Antibody substitutions against ribosomal silencing factor RsfS

The target is RsfS from Lentisphaerota: MSVKKEETKKALQKLNPQELASLCAEIAEDRKAENIIQLRMTELSSLADYFVLCTGNSEPHIRAISERIARDVRERTGKHARSVEGTPESKWMVIDLGDVIVHILSPEMRELYQIESLWGDAPKVDAVKKLKKASSRKKKSETAG

The starting antibody, with heavy (HC) and light (LC) chains each numbered sequentially: VH: EVQLEQSGAELMKPGASVKISCKATGYTFTDYYIEWIKQRPGHSLEWIGEINPEDGSTYYNEKVKGKVTFTADASSNTAYMQLSSLTSEDSAVYYCARIRGTSDYWGQGTTLTVSS VL: DIELTQSPATLSVTPGDSVSLSCRASQSVSILLHWYQQKSHESPRLLIKYVLLLSSGIPSRFSGSGSGTDFTLSINSVETEDFGVYFCQQLLQYPRTFGGGTKLDIK

Predicted structure:
Amino acid sequence: MSVKKEETKKALQKLNPQELASLCAEIAEDRKAENIIQLRMTELSSLADYFVLCTGNSEPHIRAISERIARDVRERTGKHARSVEGTPESKWMVIDLGDVIVHILSPEMRELYQIESLWGDAPKVDAVKKLKKASSRKKKSETAG
Amino acid sequence: EVQLEQSGAELMKPGASVKISCKATGYTFTDYYIEWIKQRPGHSLEWIGEINPEDGSTYYNEKVKGKVTFTADASSNTAYMQLSSLTSEDSAVYYCARIRGTSDYWGQGTTLTVSS
Amino acid sequence: DIELTQSPATLSVTPGDSVSLSCRASQSVSILLHWYQQKSHESPRLLIKYVLLLSSGIPSRFSGSGSGTDFTLSINSVETEDFGVYFCQQLLQYPRTFGGGTKLDIK
Repeated sequence: MSVKKEETKKALQKLNPQELASLCAEIAEDRKAENIIQLRMTELSSLADYFVLCTGNSEPHIRAISERIARDVRERTGKHARSVEGTPESKWMVIDLGDVIVHILSPEMRELYQIESLWGDAPKVDAVKKLKKASSRKKKSETAG
Repeated sequence: EVQLEQSGAELMKPGASVKISCKATGYTFTDYYIEWIKQRPGHSLEWIGEINPEDGSTYYNEKVKGKVTFTADASSNTAYMQLSSLTSEDSAVYYCARIRGTSDYWGQGTTLTVSS
Repeated sequence: DIELTQSPATLSVTPGDSVSLSCRASQSVSILLHWYQQKSHESPRLLIKYVLLLSSGIPSRFSGSGSGTDFTLSINSVETEDFGVYFCQQLLQYPRTFGGGTKLDIK
């Protein structure tokens, strides 16, 4: 198709909470975040369906991870973060995507607070689920919004 | 911007029923749970339960099971809590709140007085 | 139900003092603990999220610490607008329980 390129139109993905958590984990991995973990929270809390935890090794690294997650989620799904709390300087940032809450921590904050201890009775989900090769995937029309 | 406006104070007799409303503005009503909290004079806050306005699903504190019923009307952006078989123990300020994720907003409170 | 015990019940201070308020959970809640401030005749206001993250618009004189079962809210140099009641809340298990509150009162 030799049509002119006015703007690249991309089909926005509609992701369920587990798929959104996996996308966030994938983006974090692409930005070289460490210790990426997904926690399924649906039976423990009304706050979110999933937490995604990851570690950034420096203030610029935490910033890069945070900015990339917010940007890529918006570009691929149309979903804007409801809030971004903390700063790279605070060594702990939280991105609220509604059903998914992303926590980005320095190694010191990760060790101090031992966020994994939330997993007492909570079901765990494998870290870093890839969306590639989704053999049953369906292409959708673009959705405004 | 975000506001939760509750219905006015109620003076009720024992045994009656009352319905308290919570009207939401400034955001997409169905995107956030509405929680209900009770505060008796001189007491702490007591979580009553929550409703998901998107599908009407509810979760109640076991201590109030059978006492309260939550509903939500997406066409009017309003959540409701009905209390039945009122007693003096139900005299309190009742709040609705939007506390999902890392943000919160609270209604102004509805004072319920149950007197014989 | 997870019980939250706050101490002291009342703390009387002069503006400019620094204070610490305690919240103890009957079992670990990890970092799923929020702090609220309630002034007289007002609705509660979210002060601190996840133990240490200040809510929007909250002054930096407020800070939180702890994890697991023992948590602290600190106010560095109390101001007159800070008097009121402070509640902790756990968000790990239904029902979401609150502590009994600490009243910060003027001496």

All structures and binding effects here are computed predictions that no experiment has tested.

1. Q: LC S30 rests against target L118, and LC R96 hydrogen-bonds to target S46. How does a mutant with LC S30E and LC R96N compare with the starting antibody?
A: It is strongly disfavored by the calculation, so the start remains the parent sequence. No reliable binding arrangement emerges, and neither substitution can be singled out.

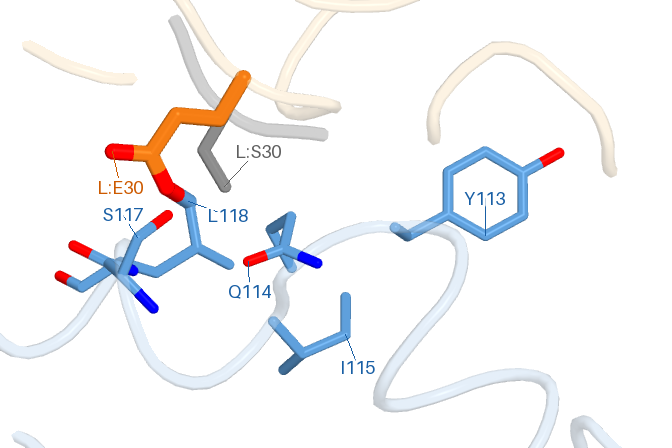
LC S30E near target I115, S117 and L118, with the old side chain gray, the new one orange and target residues blue. Dashes in these pictures mark polar contacts in a single prediction; the text goes by what most predictions agree on, which may be fewer bonds.

2. Q: LC S28 has no consistent target contact, while LC L52 lies against target W92 and Y113. What follows from LC S28N with LC L52F?
A: The calculation favors the pair, and both enter the parent sequence. LC N28 reaches target L118, and LC F52 keeps both aromatic neighbors, which may suit a ring better than leucine. LC Y94 also gains a backbone hydrogen bond with target L44. Either substitution could be responsible.

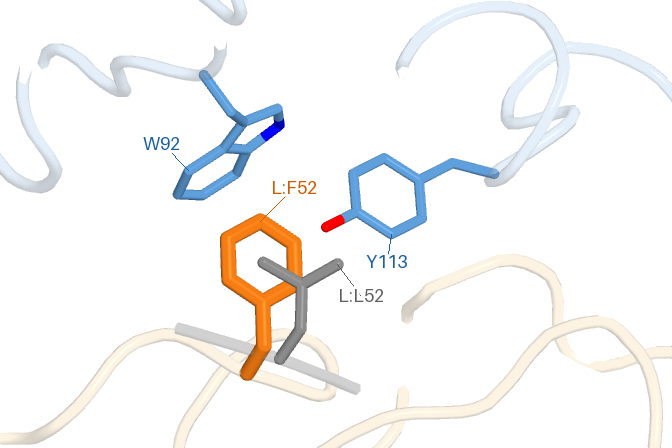
LC L52F beside target W92 and Y113.

3. Q: LC F52 contacts target W92 and Y113, and LC R96 bonds to target S46. How do LC F52L and LC R96A fare together?
A: This mutant is strongly disfavored. Leucine keeps the same neighbors, but alanine only grazes target S46. The antibody shifts, HC Y33 and HC E50 lose target S46, and HC R100 loses its salt bridge to target D99. The shift may contribute, though its cause is not isolated.

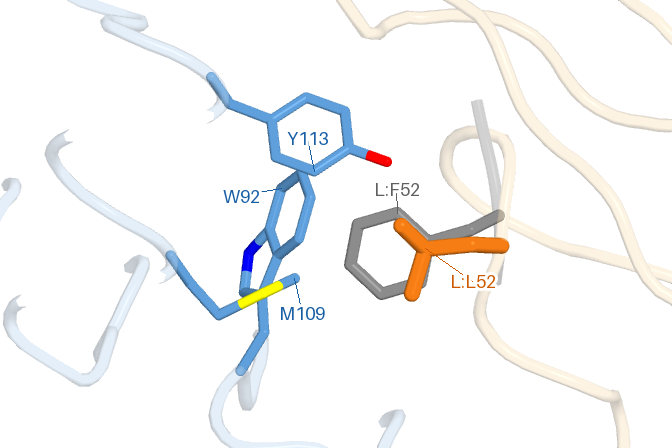
LC F52L with target W92, M109 and Y113.

4. Q: HC T102 hydrogen-bonds to target S83 and D96. LC L32 contacts target M41 and F51, LC F52 meets target W92 and Y113, and LC Q93 brushes target L44. What about HC T102F with LC L32F, F52L and Q93L?
A: The calculation disfavors the combination. LC F32 adds target L47 and L118, and LC L52 adds target M109, but the antibody shifts and neither HC F102 nor LC L93 holds a steady contact. The lost threonine hydrogen bonds may outweigh the added packing.

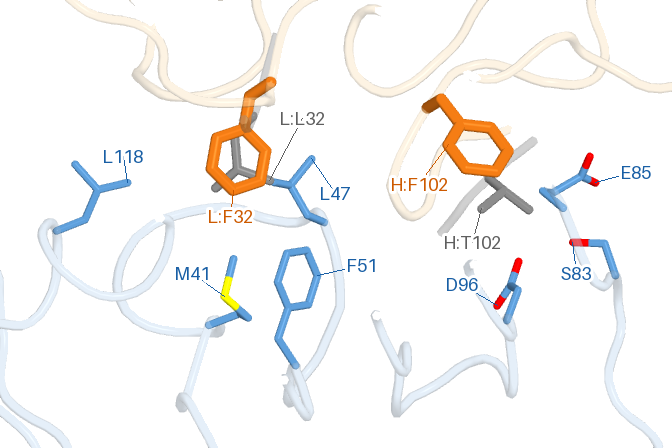
LC L32F and HC T102F among target L47, F51, S83, D96 and L118.

5. Q: LC I31 touches target Y113 and I115, and LC Y50 touches target L47 and F51. LC Y94 lies along target L44 to S46, and LC R96 bonds to target S46. What results from LC I31F, Y50F, Y94K and R96A?
A: The mutant is strongly favored, and all four join the parent sequence. LC F31 packs against target L53, W92, H103 and I115, and LC F50 against target L47, V94 and H103. LC K94 retains the backbone bond with target L44, while LC S30 gains a hydrogen bond to target W119. Better filling of this largely hydrophobic surface is a plausible reason, though no substitution is isolated. LC A96 again only grazes target S46, so losing the arginine's bond is tolerable in this setting.

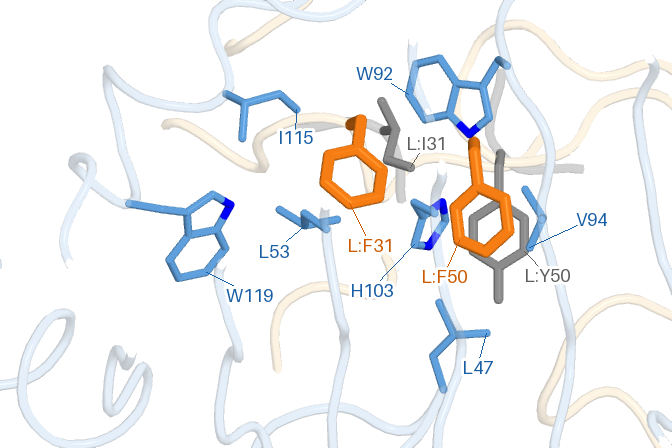
LC I31F and LC Y50F with target L47, L53, W92, V94, H103 and I115.

6. Q: HC G101 lightly touches target L47, D96 and I101, and LC V51 rests on target Y113. How are HC G101I and LC V51A received?
A: They are strongly disfavored by the calculation. The new isoleucine meets target I101, but HC R100 gives up its salt bridge to target D49 for one to D96 and approaches the like-charged target R82. LC A51 retains little contact with target Y113. Both the HC loop rearrangement and the reduced packing could matter.

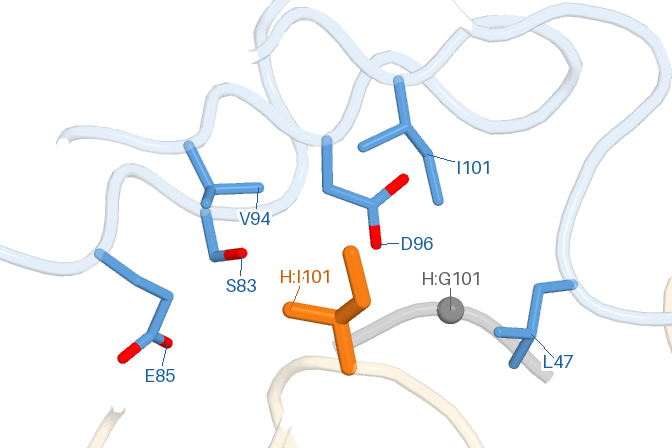
HC G101I near target L47, D96 and I101.

7. Q: HC T102 hydrogen-bonds to target S83 and D96 and packs against the latter. What does HC T102Q do alone?
A: The calculation strongly disfavors it. Glutamine keeps the bond to target S83 and its own backbone bond to target D96, but loses the side-chain bond and packing there. LC S30 also loses target W119. The site appears to suit a short hydroxyl side chain, with polarity alone being insufficient.

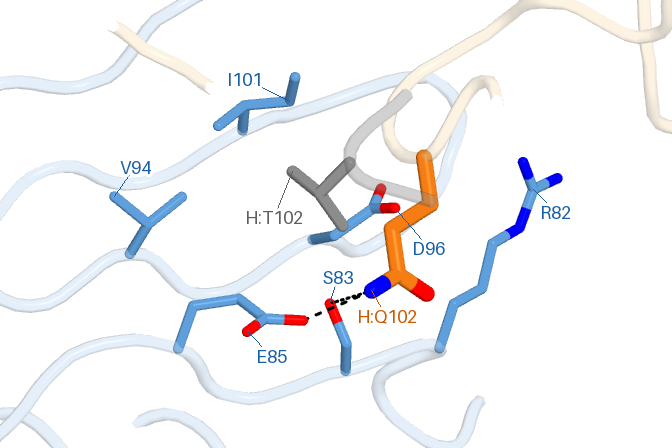
HC T102Q with target S83, E85 and D96.

8. Q: HC G101 skims target L47, D96 and I101, and LC H34 skims target L47. What comes of HC G101I with LC H34Y?
A: This pairing is strongly disfavored. Tyrosine adds little contact, while isoleucine packs against target E85, V94, D96 and I101. HC R100 again loses target D49 and nears target R82. That recurrence suggests the isoleucine displaces the neighboring arginine.

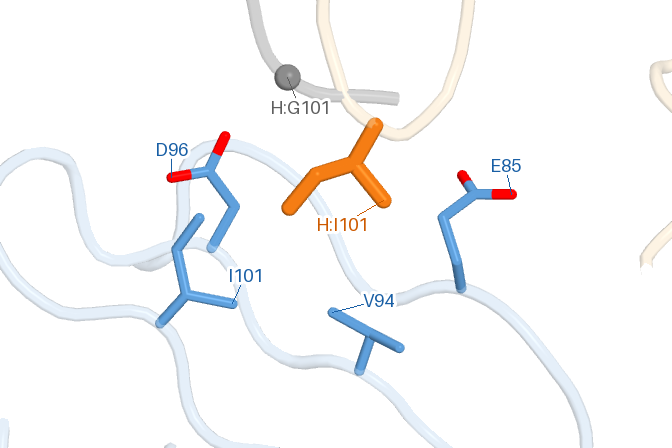
HC G101I with target E85, V94, D96 and I101, the old binder overlaid on the new pose.

9. Q: HC R100 packs on target L47 and A48 and pairs with target D49, while HC G101 skims target L47, D96 and I101. LC S30 bonds to target W119, and LC L92 contacts target L118, W119 and L131. How does a mutant with HC R100I, HC G101D, LC S30N and LC L92M fare?
A: It is strongly disfavored, and the model cannot place it reliably. Removing a positive charge and adding a negative one near target aspartates may hurt, but the four effects cannot be separated.

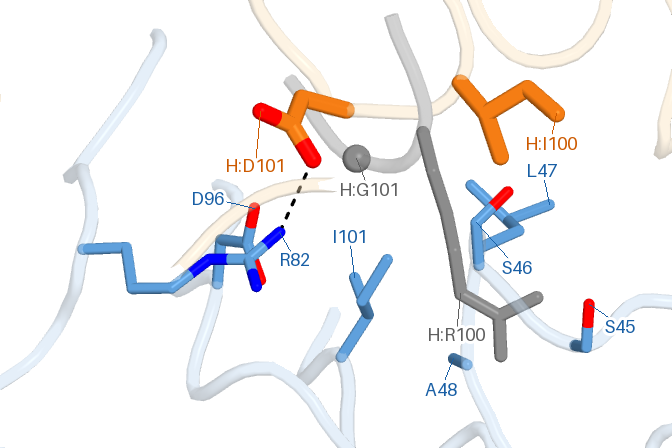
HC R100I and HC G101D near target L47, A48, R82 and D96.

10. Q: HC R100 pairs with target D49, and HC T102 bonds to target S83 and D96. LC L53 lies on target W92 and V94, and LC L91 contacts target S45 and L47. What happens with HC R100K, HC T102F, LC L53N and LC L91D?
A: The calculation strongly disfavors this set. Lysine preserves the salt bridge, and aspartate hydrogen-bonds to target S45. However, phenylalanine cannot make threonine's side-chain bonds, and asparagine leaves target W92 and V94. Those losses are plausible contributors.

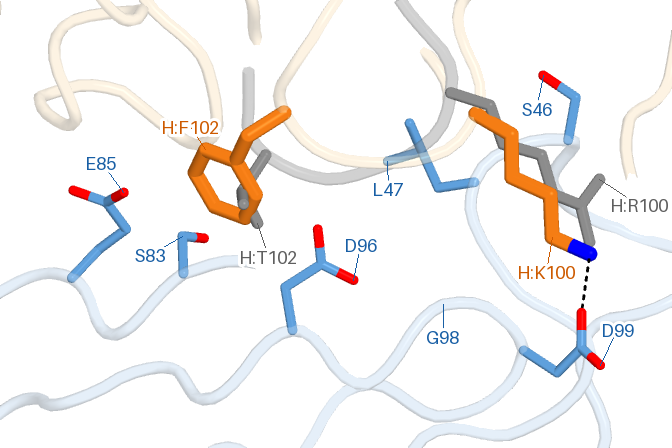
HC R100K and HC T102F with target L47, S83, E85 and D96.

11. Q: HC I99 makes no consistent contact with the target. What is the effect of HC I99T?
A: It is favored by the calculation and enters the parent sequence. Threonine only brushes target S46, but HC E50 regains its bond to that serine, HC R100 pairs with target D99, and HC G101 forms a backbone bond with target L47. The benefit seems indirect, perhaps because a smaller, polar residue lets the loop settle.

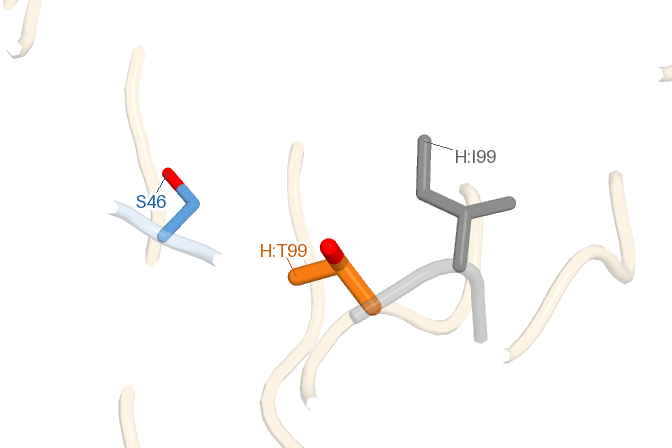
HC I99T beside target S46.

12. Q: HC D31 bonds through its backbone to target R82, and LC L92 packs against target L118, W119 and L131. How do HC D31S and LC L92V compare with the parent sequence?
A: The calculation disfavors them. Serine keeps the backbone bond, but valine loses leucine's hydrophobic partners, and LC S30 loses its bond to target W119. Valine is probably too short, although removing a negative charge near target R82 could also count.

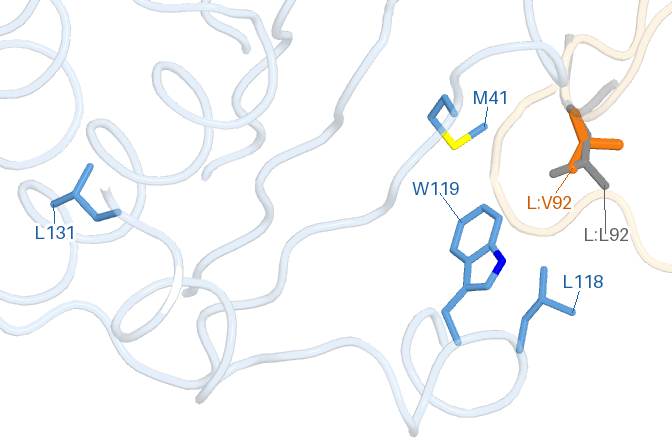
LC L92V with target M41, L118, W119 and L131.

13. Q: HC G101 shares a backbone hydrogen bond with target L47. What does HC G101V do alone?
A: Valine is strongly disfavored. It packs against target D96 and I101, but the backbone bond disappears, along with those from HC E50 to target S46 and HC T102 to target S83. Glycine's size or flexibility probably lets the loop sit close, consistent with the isoleucine and aspartate mutants.

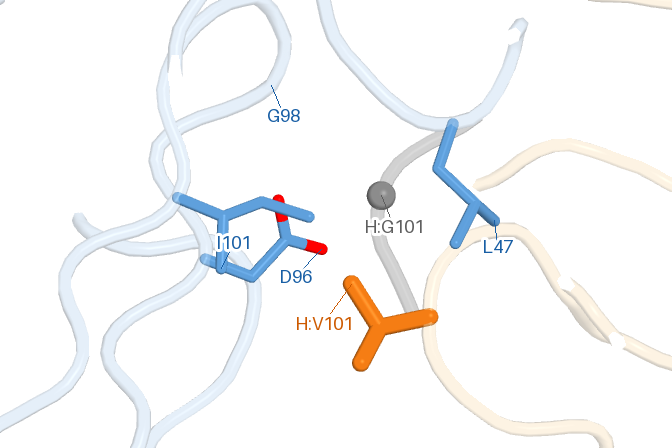
HC G101V among target L47, D96, G98 and I101.

14. Q: LC S30 bonds to and rests against target W119, and LC F50 contacts target L47 and H103. What follows from LC S30I with LC F50L?
A: The pair is strongly disfavored by the calculation, which finds no dependable arrangement. Losing either the hydroxyl or the ring could be responsible, but there are no reliable contacts to decide by.

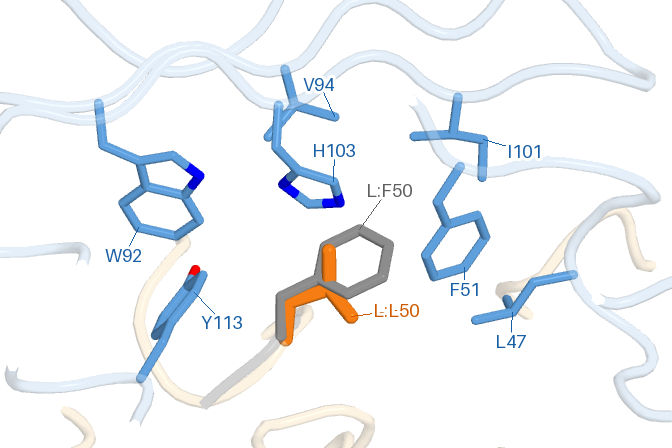
LC F50L near target L47, F51 and H103, the mutant overlaid on the earlier pose.

15. Q: LC S30 hydrogen-bonds to target W119. How does LC S30R fare alone?
A: The calculation strongly disfavors it. Arginine forms a salt bridge with target D121 and bonds to the backbone of target L118. However, the bond to target W119 is gone, LC N28 loses target S117 and L118, and LC L92 loses target L118. A larger residue probably disturbs its neighbors, which also fits the glutamate, asparagine and isoleucine mutants.

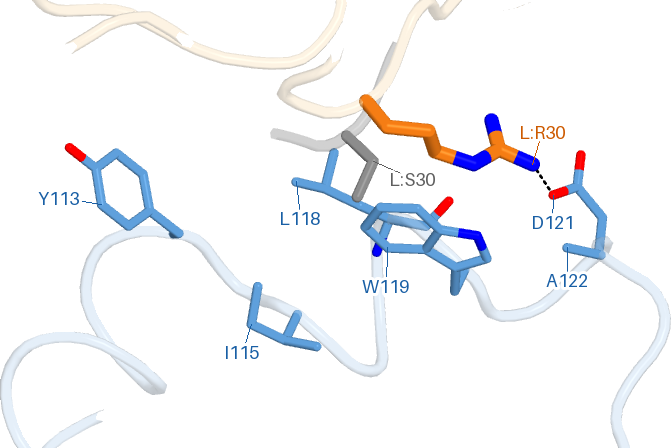
LC S30R with target L118, W119 and D121.

The best design is mutant 11, strongly favored over the start and with a confidently predicted interface. It carries HC I99T and LC S28N, I31F, Y50F, L52F, Y94K and R96A: VH: EVQLEQSGAELMKPGASVKISCKATGYTFTDYYIEWIKQRPGHSLEWIGEINPEDGSTYYNEKVKGKVTFTADASSNTAYMQLSSLTSEDSAVYYCARTRGTSDYWGQGTTLTVSS VL: DIELTQSPATLSVTPGDSVSLSCRASQNVSFLLHWYQQKSHESPRLLIKFVFLLSSGIPSRFSGSGSGTDFTLSINSVETEDFGVYFCQQLLQKPATFGGGTKLDIK

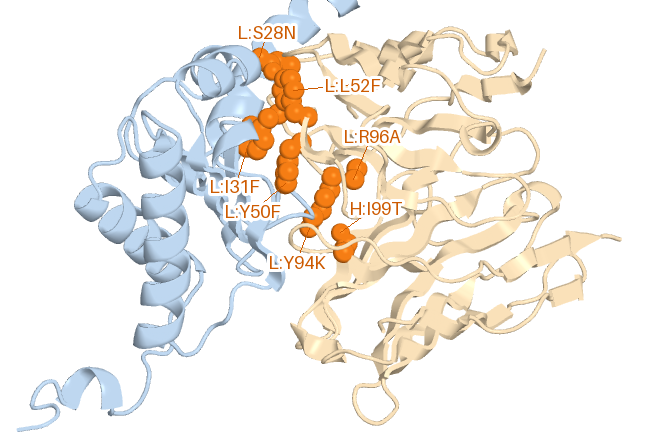
The final complex, with the target pale blue, the binder pale orange and side chains that differ from the start as orange spheres.

The predictions favor hydrophobic LC side chains over the target surface around L47, F51, W92, H103 and Y113. Phenylalanines at LC 31, 50 and 52 fill this role alongside LC L53, though each arrives with other substitutions. Near target S117, L118, W119 and L131, the favored arrangement is a small serine at LC 30, asparagine at LC 28 and leucine at LC 92.

On the HC, the predictions favor a positive side chain at 100 for target D49 and D99, glycine at 101 against the backbone of target L47, and threonine at 102 for target S83, E85 and D96. Threonine at HC 99 appears to support this loop, while HC E50 bonds to target S46. Avoid enlarging HC G101, HC T102 or LC S30, since the new contacts modeled there come at the expense of existing ones.